Substitutions in a minibinder against a Streptomyces RidA family protein

Target, a RidA family protein from an unclassified Streptomyces: MTVEISRINPEQLHPTPGYHHITVVEAGRTAYLAGQCPLDPSGTLVGPGDLDAQIDQVAGNALVALHAVGAGPAQVVRSVIYVVSDDPPVLGAAWRRLTGSVIGPAFSTASTLLGVAALGFSGQLVEVDLTVALPA

Starting minibinder, 65 residues: GVDWSEFYAYLQNGNVSEKSRKSHLSAFLQIAKKEGDEEAFERLKKIAEKLGEEYEEIVKEVIAQ

Computed backbone of the complex, before any changes:
Amino acid sequence: MTVEISRINPEQLHPTPGYHHITVVEAGRTAYLAGQCPLDPSGTLVGPGDLDAQIDQVAGNALVALHAVGAGPAQVVRSVIYVVSDDPPVLGAAWRRLTGSVIGPAFSTASTLLGVAALGFSGQLVEVDLTVALPA
Amino acid sequence: GVDWSEFYAYLQNGNVSEKSRKSHLSAFLQIAKKEGDEEAFERLKKIAEKLGEEYEEIVKEVIAQ
């Protein structure tokens, strides 16, 4: 079964690089995933000092979390990407790696990309927060 | 019913870091085993065989659990 999701880019707003300004979800269940961090199942950081490796770990962790609620990346309706950096080119590279990954469809929805000073785990450079629409 | 295609694509993506690939092969195998999805488990084993000996060791570890 599927839930109906509409993605809208009004012509009066700027063109977007893959995300949509607005995502509308019909009635159904909503799953709020905790921010996915680049830790392995033992809680060890994967890829210290290596943003790309950390992004890859987060992408796989997101797949595991999505599977646990019977969903895939296309059912994501809101995403927030946090990157430890004050350098817009670094943020852009993170965006491209995530949108080009197997969870890329999770970023076609209402999405926010932020540079931040720090994240919660020592050495953590990236975190991805996903909201998922599920059928009733 | 579960669509495993993203899991297979993840493991076979050349750009995924080796540490993440190994960690997730283990997790995906454990999920397939817990769910009793023999077809997915066998598919994951074949992917591990193509990836190499370190990945085949992960399969053996999950089987032994």

The site lay mainly along the target helix bearing A53, D56, Q57, G60, N61, L63, V64 and H67, with P73, R97 and V102 nearby. The starting binder covered it with helices 1 and 2, the loop between them and its N-terminus. All structures and outcomes here were computed, not measured, and every statement about binding is a prediction. Each design was made from the best one so far, the incumbent, and compared with it.

1. V16→N/S17→M was predicted to be neutral. In the binder's connecting loop, N16 lay against target D56 as valine had. M17 kept the backbone hydrogen bond to D56 and the contact with target A53, and also reached D52. The extra reach brought the pair no net gain, and the starting design remained the incumbent.

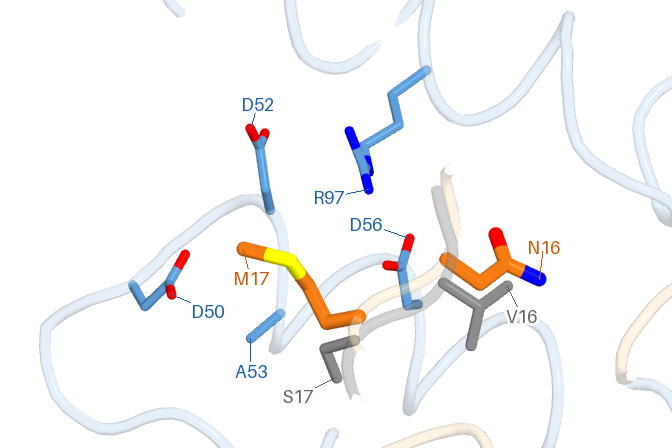
V16→N/S17→M near target D52, A53 and D56, with old side chains in gray, new ones in orange and target residues in blue. Each close-up shows one of several predicted models, with close polar atoms joined by dashes; the text counts only contacts that most of the models share.

2. E35→D came out level with the incumbent and was not kept. The shorter acid on binder helix 2 still hydrogen-bonded to target H67 but no longer packed against it. Elsewhere, binder V2 met target G70 while binder S17 drew away from A53. Either acid seemed adequate beside this histidine.

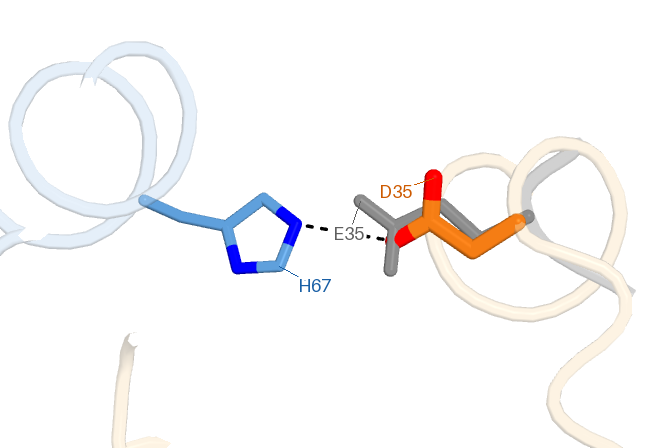
E35→D beside target H67.

3. The calculation was indifferent to F7→W. On binder helix 1, phenylalanine had rested against target L63 and H67. Tryptophan extended that coverage to V64, but binder W4 lost its contact with H67. The larger ring may simply have traded one contact for another, and F7 stayed.

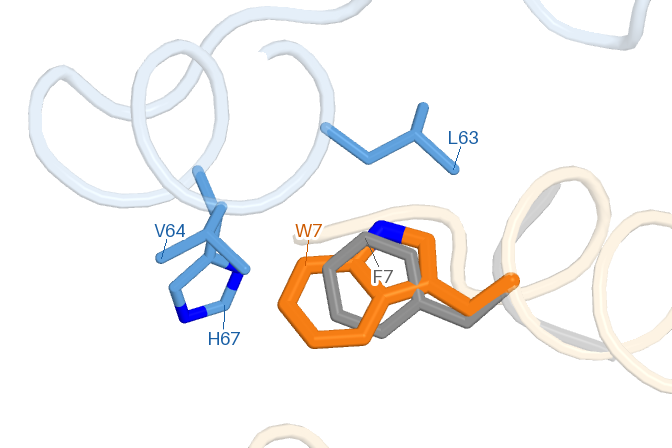
F7→W with target L63, V64 and H67.

4. V2→R/A27→T came out ahead in the prediction and became the incumbent. Near the binder's N-terminus, R2 retained valine's packing against target H67 and added a hydrogen bond to its backbone. On helix 2, T27 only grazed target P41 and V64, where alanine had grazed V64, and binder E35 stopped packing against H67. Arginine is long and donates hydrogen bonds readily to exposed carbonyls, making it a plausible contributor, but neither substitution was tested alone.

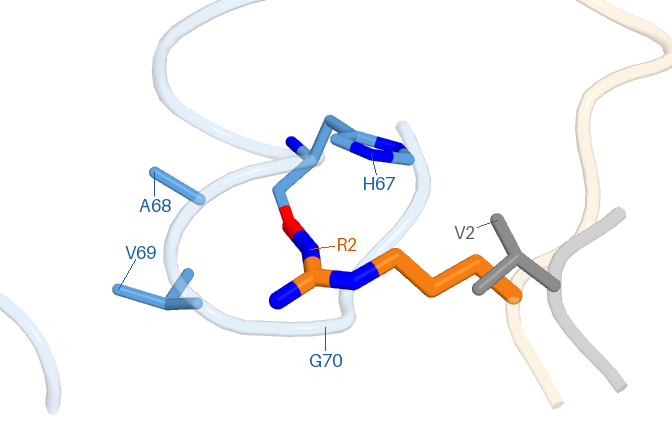
V2→R near target H67, A68, V69 and G70.

5. G14→P made no appreciable difference to the prediction. Neither residue at this binder loop position had a lasting contact with the target. The loop apparently tolerated proline's restricted backbone, and the incumbent was unchanged.

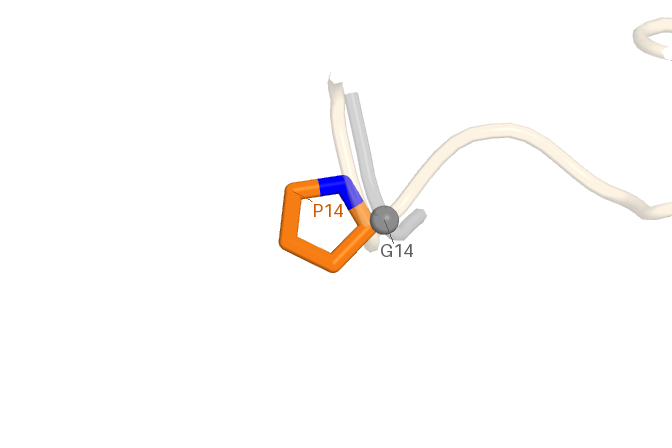
G14→P, with no target residue near enough to be drawn.

6. V16→N/F28→K was strongly disfavored by the calculation and was dropped. Binder V16 had lain against target D56, and F28, on helix 2, against target V64. The variant could not be placed reliably on the target, so its contacts were unknown. Since N16 had been tolerated in design 1, suspicion fell on putting a charged lysine in place of a ring beside nonpolar V64, although that change was not isolated.

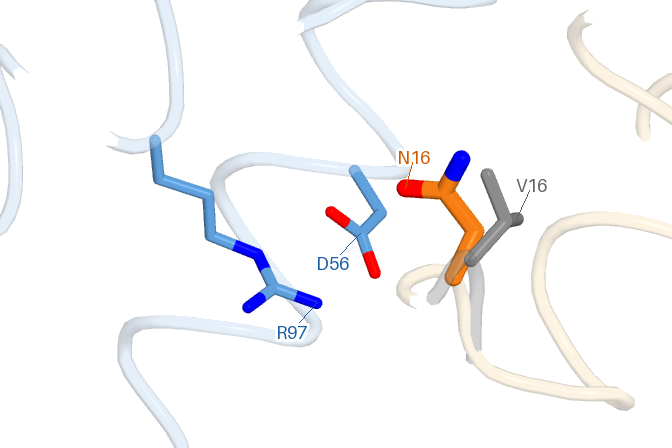
V16→N near target D56 and R97, with the variant superimposed on the earlier design's pose.

7. H24→Q was predicted to be beneficial and was carried forward. From binder helix 2, histidine had packed against target Q57 and G60 and hydrogen-bonded to both the backbone and side chain of N61. Glutamine kept the packing and the side-chain bond, while its backbone partner became Q57. A flexible side chain may fit this close approach to the target helix more easily than a rigid imidazole ring.

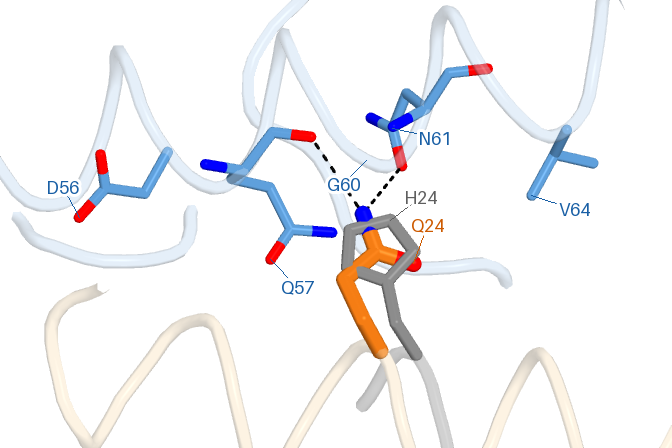
H24→Q facing target Q57, G60 and N61.

8. The calculation favored K19→V, which joined the incumbent. Lysine, early in binder helix 2, had only brushed target V46, G47 and D50, whereas valine settled against V46. A compact nonpolar contact probably served better than a mobile charged chain, even though binder S20 lost its hydrogen bond to the backbone of target Q57.

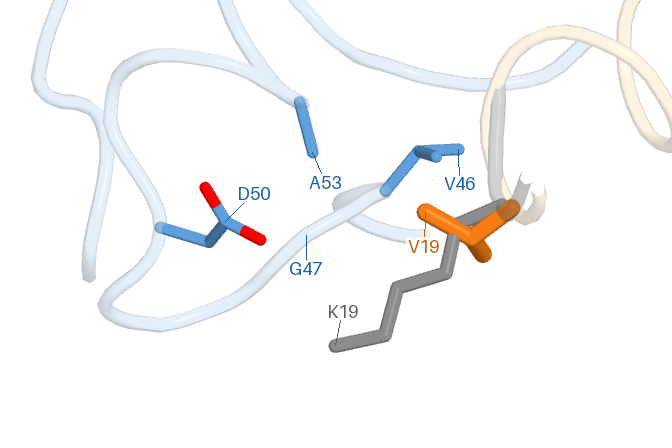
K19→V near target V46, G47 and D50.

9. S17→Y came out behind in the prediction, so serine stayed. Tyrosine preserved the binder loop's backbone hydrogen bond to target D56 and spread beyond A53 onto D50, D52 and R97. Serine's side-chain bond to D56 disappeared, as did a bond from binder R2 to target H67. Touching more of the target did not help, perhaps because a bulky, rigid ring sat poorly among these charged residues.

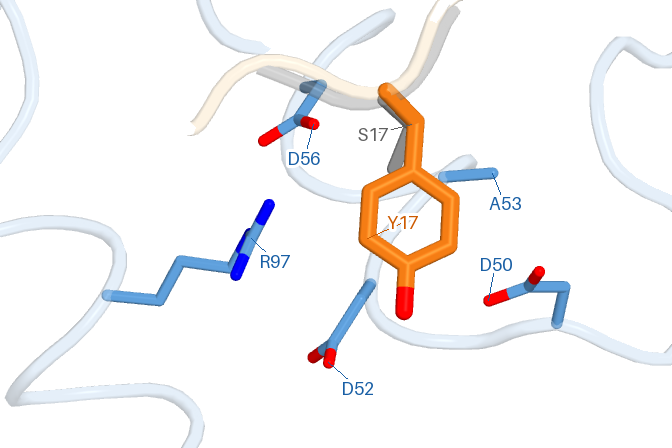
S17→Y among target D50, D52, A53, D56 and R97.

10. R2→A/F28→Q was predicted to be strongly deleterious and was discarded. No dependable bound arrangement emerged. The substitutions removed both the arginine that had hydrogen-bonded to target H67 and the ring that had covered target V64. Their effects could not be separated, but as in design 6, a polar residue at binder position 28 accompanied a large loss, suggesting that V64 needed a hydrophobic partner.

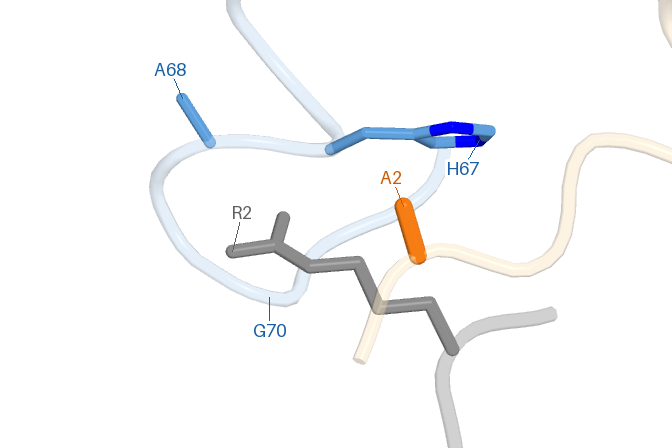
R2→A near target H67, A68 and G70.

11. Y10→H fell far behind in the prediction and was not kept. On binder helix 1, tyrosine had lain across target D56, A59, G60, L63 and V102 and hydrogen-bonded to the D56 backbone. Histidine lost both interactions with D56 while keeping the others. Helix 2 contacts also shifted, with binder S20 bonding to target Q57 instead of A53 and binder S23 meeting V46. Having no side chain, target G60 leaves a shallow hollow, which the smaller, more polar ring probably filled poorly.

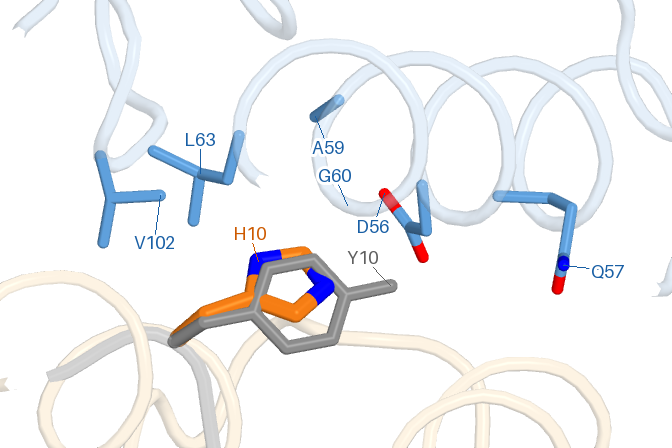
Y10→H over target D56, A59, G60, L63 and V102.

12. E6→D was favored by the calculation and gave the new incumbent. The shorter acid on binder helix 1 stayed against target L63 and exchanged P73 for V102, which binder Y10 ceased to touch. The charge was unchanged, and this small rearrangement did not clearly explain the gain.

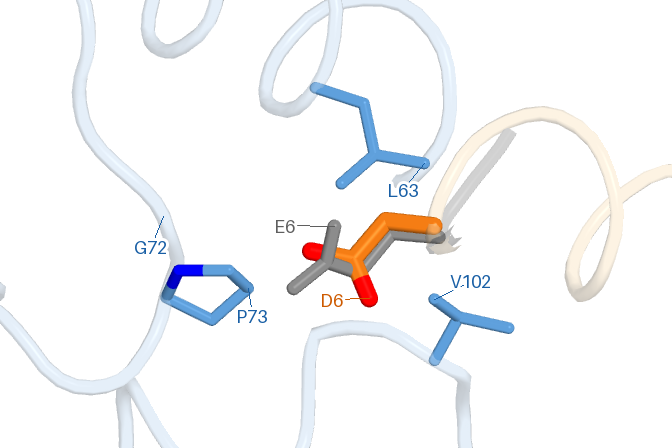
E6→D near target L63, P73 and V102.

13. W4→F/G14→P/S20→A/S26→K came out ahead in the prediction, and all four substitutions were carried forward. Binder F4 lay against target H67 as tryptophan had, and the backbone of neighboring D3 gained a hydrogen bond to that histidine. On helix 2, A20 gave up serine's bond to the target A53 backbone but still packed against D56 and Q57. P14 and K26 made no persistent target contact. A smaller ring may have let the N-terminus settle, and alanine generally stabilizes helices, but no single substitution could be credited.

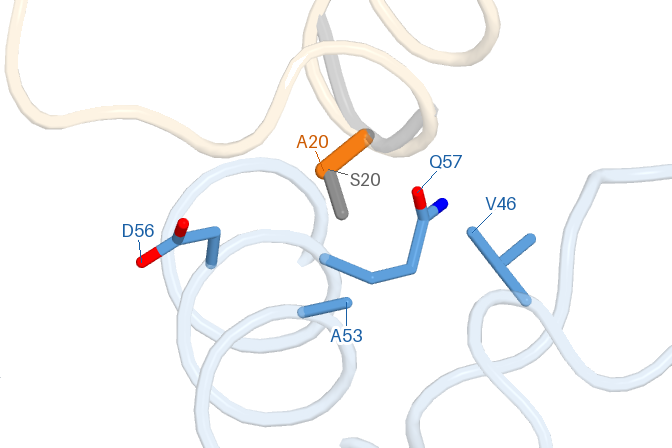
S20→A near target A53, D56 and Q57.

14. The calculation strongly disfavored F7→V/Y10→L, and the incumbent stood. Binder F7 had covered target L63, V64 and H67, whereas valine scarcely reached L63 and H67. L10 touched only target V102, abandoning tyrosine's contacts with D56, A59, G60 and L63. Other contacts rearranged, with binder D6 and A9 leaving V102 and D6 replacing D3 as a hydrogen-bond partner of H67. Hydrophobicity alone seemed insufficient on helix 1, where the smaller aliphatic pair could not span the surface covered by the rings.

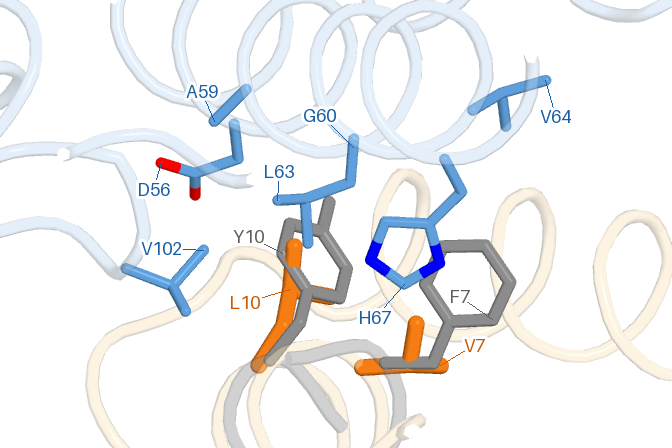
F7→V/Y10→L along target D56, G60, L63, V64, H67 and V102.

15. Y10→F was predicted to be neutral, and tyrosine was retained. Phenylalanine lost the hydrogen bond to the target D56 backbone but preserved the packing against D56, A59, G60 and L63. Taken with designs 11 and 14, this suggested that the six-membered aromatic ring mattered at binder position 10 and the hydroxyl was dispensable.

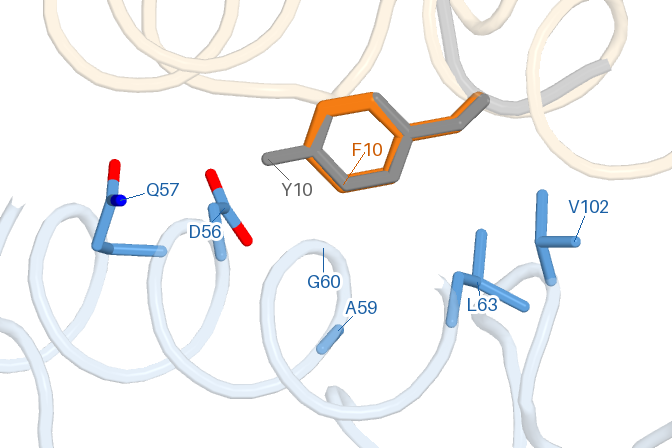
Y10→F over target D56, A59, G60 and L63.

16. D6→Y/S17→A/Q24→L/E57→K finished about even with the incumbent in the prediction and was not adopted. Binder Y6 added target G72 and P73 to the existing L63 and V102 contacts. A17 lost the side-chain bond to target D56 but kept the backbone one. L24 still packed against target Q57 and G60 without glutamine's hydrogen bonds, and binder K57, on helix 4, had no stable target contact. Either the lost bonds were worth little or the added packing offset them.

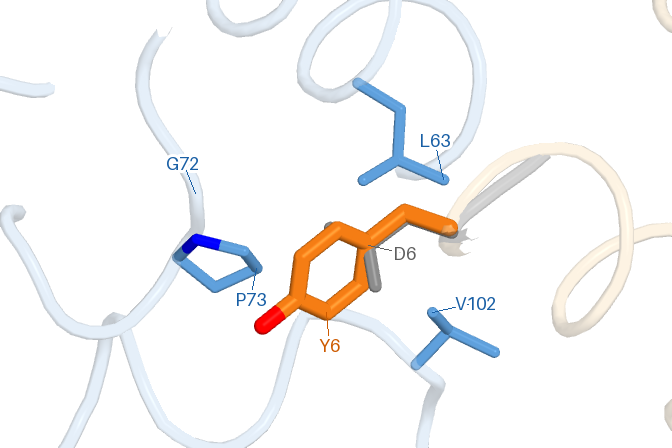
D6→Y beside target L63, G72, P73 and V102.

17. Q24→M was neither favored nor disfavored by the calculation, so glutamine stayed. Methionine lay against target Q57, G60 and N61 with no hydrogen bonds, and binder S23 picked up a contact with target V46. Packing by a flexible nonpolar chain apparently could stand in for glutamine's polar interactions.

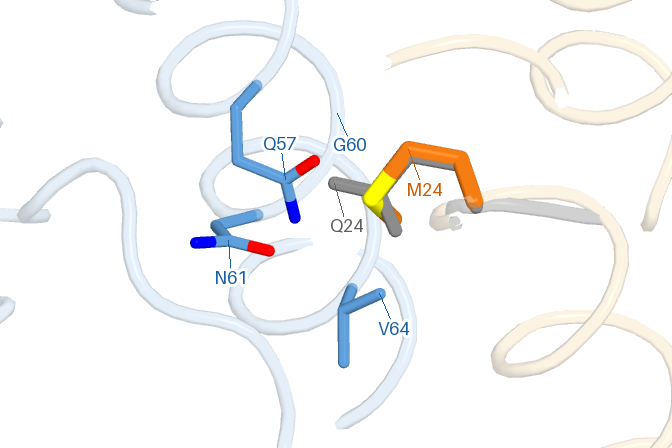
Q24→M facing target Q57, G60, N61 and V64.

18. Q24→N came out level in the prediction and was not kept. The shorter amide hydrogen-bonded to the side chain of target Q57 instead of its backbone and lost the bond to N61, while its packing narrowed to G60. Contact with G60 was common to every residue tried at binder position 24, whereas the hydrogen bonds varied.

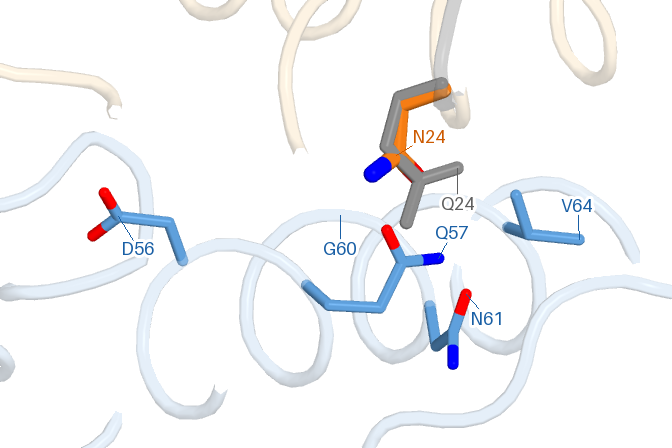
Q24→N near target Q57, G60 and N61.

19. D6→Y/Q12→E/A20→S/Q24→L was predicted to be neutral, leaving the incumbent in place. As in design 16, binder Y6 reached target G72 and P73, and L24 kept its packing without hydrogen bonds. S20 regained the bond to the target A53 backbone, while position 12 on binder helix 1 had no sustained target contact before or after. Together, these exchanges gave no net advantage.

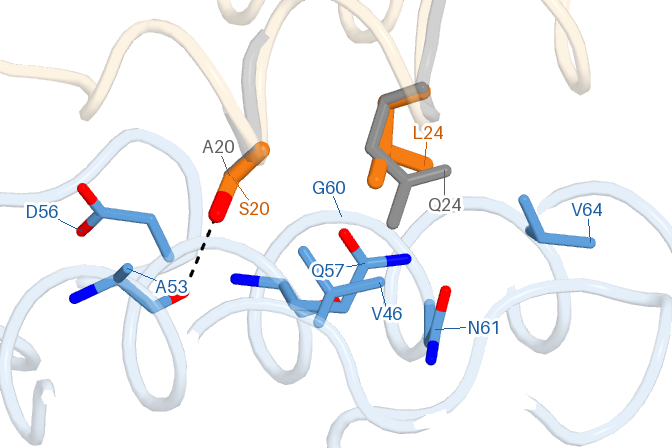
A20→S/Q24→L along target A53, D56, Q57, G60 and N61.

The best design overall was design 13, which came out far ahead of the start in the prediction and had a confidently modelled interface. It carried V2→R/W4→F/E6→D/G14→P/K19→V/S20→A/H24→Q/S26→K/A27→T.

Final sequence: GRDFSDFYAYLQNPNVSEVARKSQLKTFLQIAKKEGDEEAFERLKKIAEKLGEEYEEIVKEVIAQ

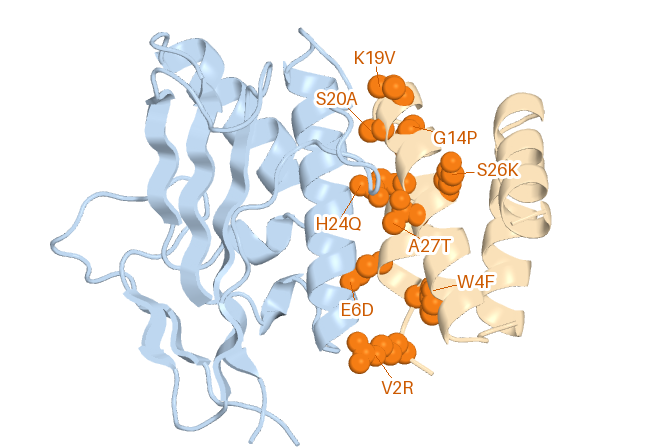
The final complex, with the target in pale blue, the binder in pale orange and side chains that differ from the start as orange spheres.

Against this target, the predictions favored aromatic cover of the helix face formed by A59, G60, L63, V64 and H67. The clearest preference was for tyrosine or phenylalanine at binder position 10, over target G60. Binder position 7 accepted phenylalanine or tryptophan, and F28 appeared important against target V64, although it was only ever replaced alongside another residue.

Around that core, the calculation preferred valine at binder position 19 against target V46, and aspartate over glutamate at position 6. At position 24 it preferred glutamine to histidine, with methionine and asparagine doing about as well as glutamine. Binder R2 at the backbone of target H67 and A68, F4 against H67, a small A20 against D56 and Q57, and T27 beside P41 were favored only as parts of combinations. The binder loop met target R97 and D56 through the backbone of N15 and S17, and either acid at position 35 could hydrogen-bond to target H67.

The predictions argued against histidine at binder position 10, smaller aliphatic residues at 7 and 10 together, tyrosine at 17 and, with less certainty, polar or charged residues at 28. Extra contacts at the rim often brought no predicted gain, and several side-chain hydrogen bonds were replaceable, whereas every large predicted loss involved replacing a core phenylalanine or tyrosine.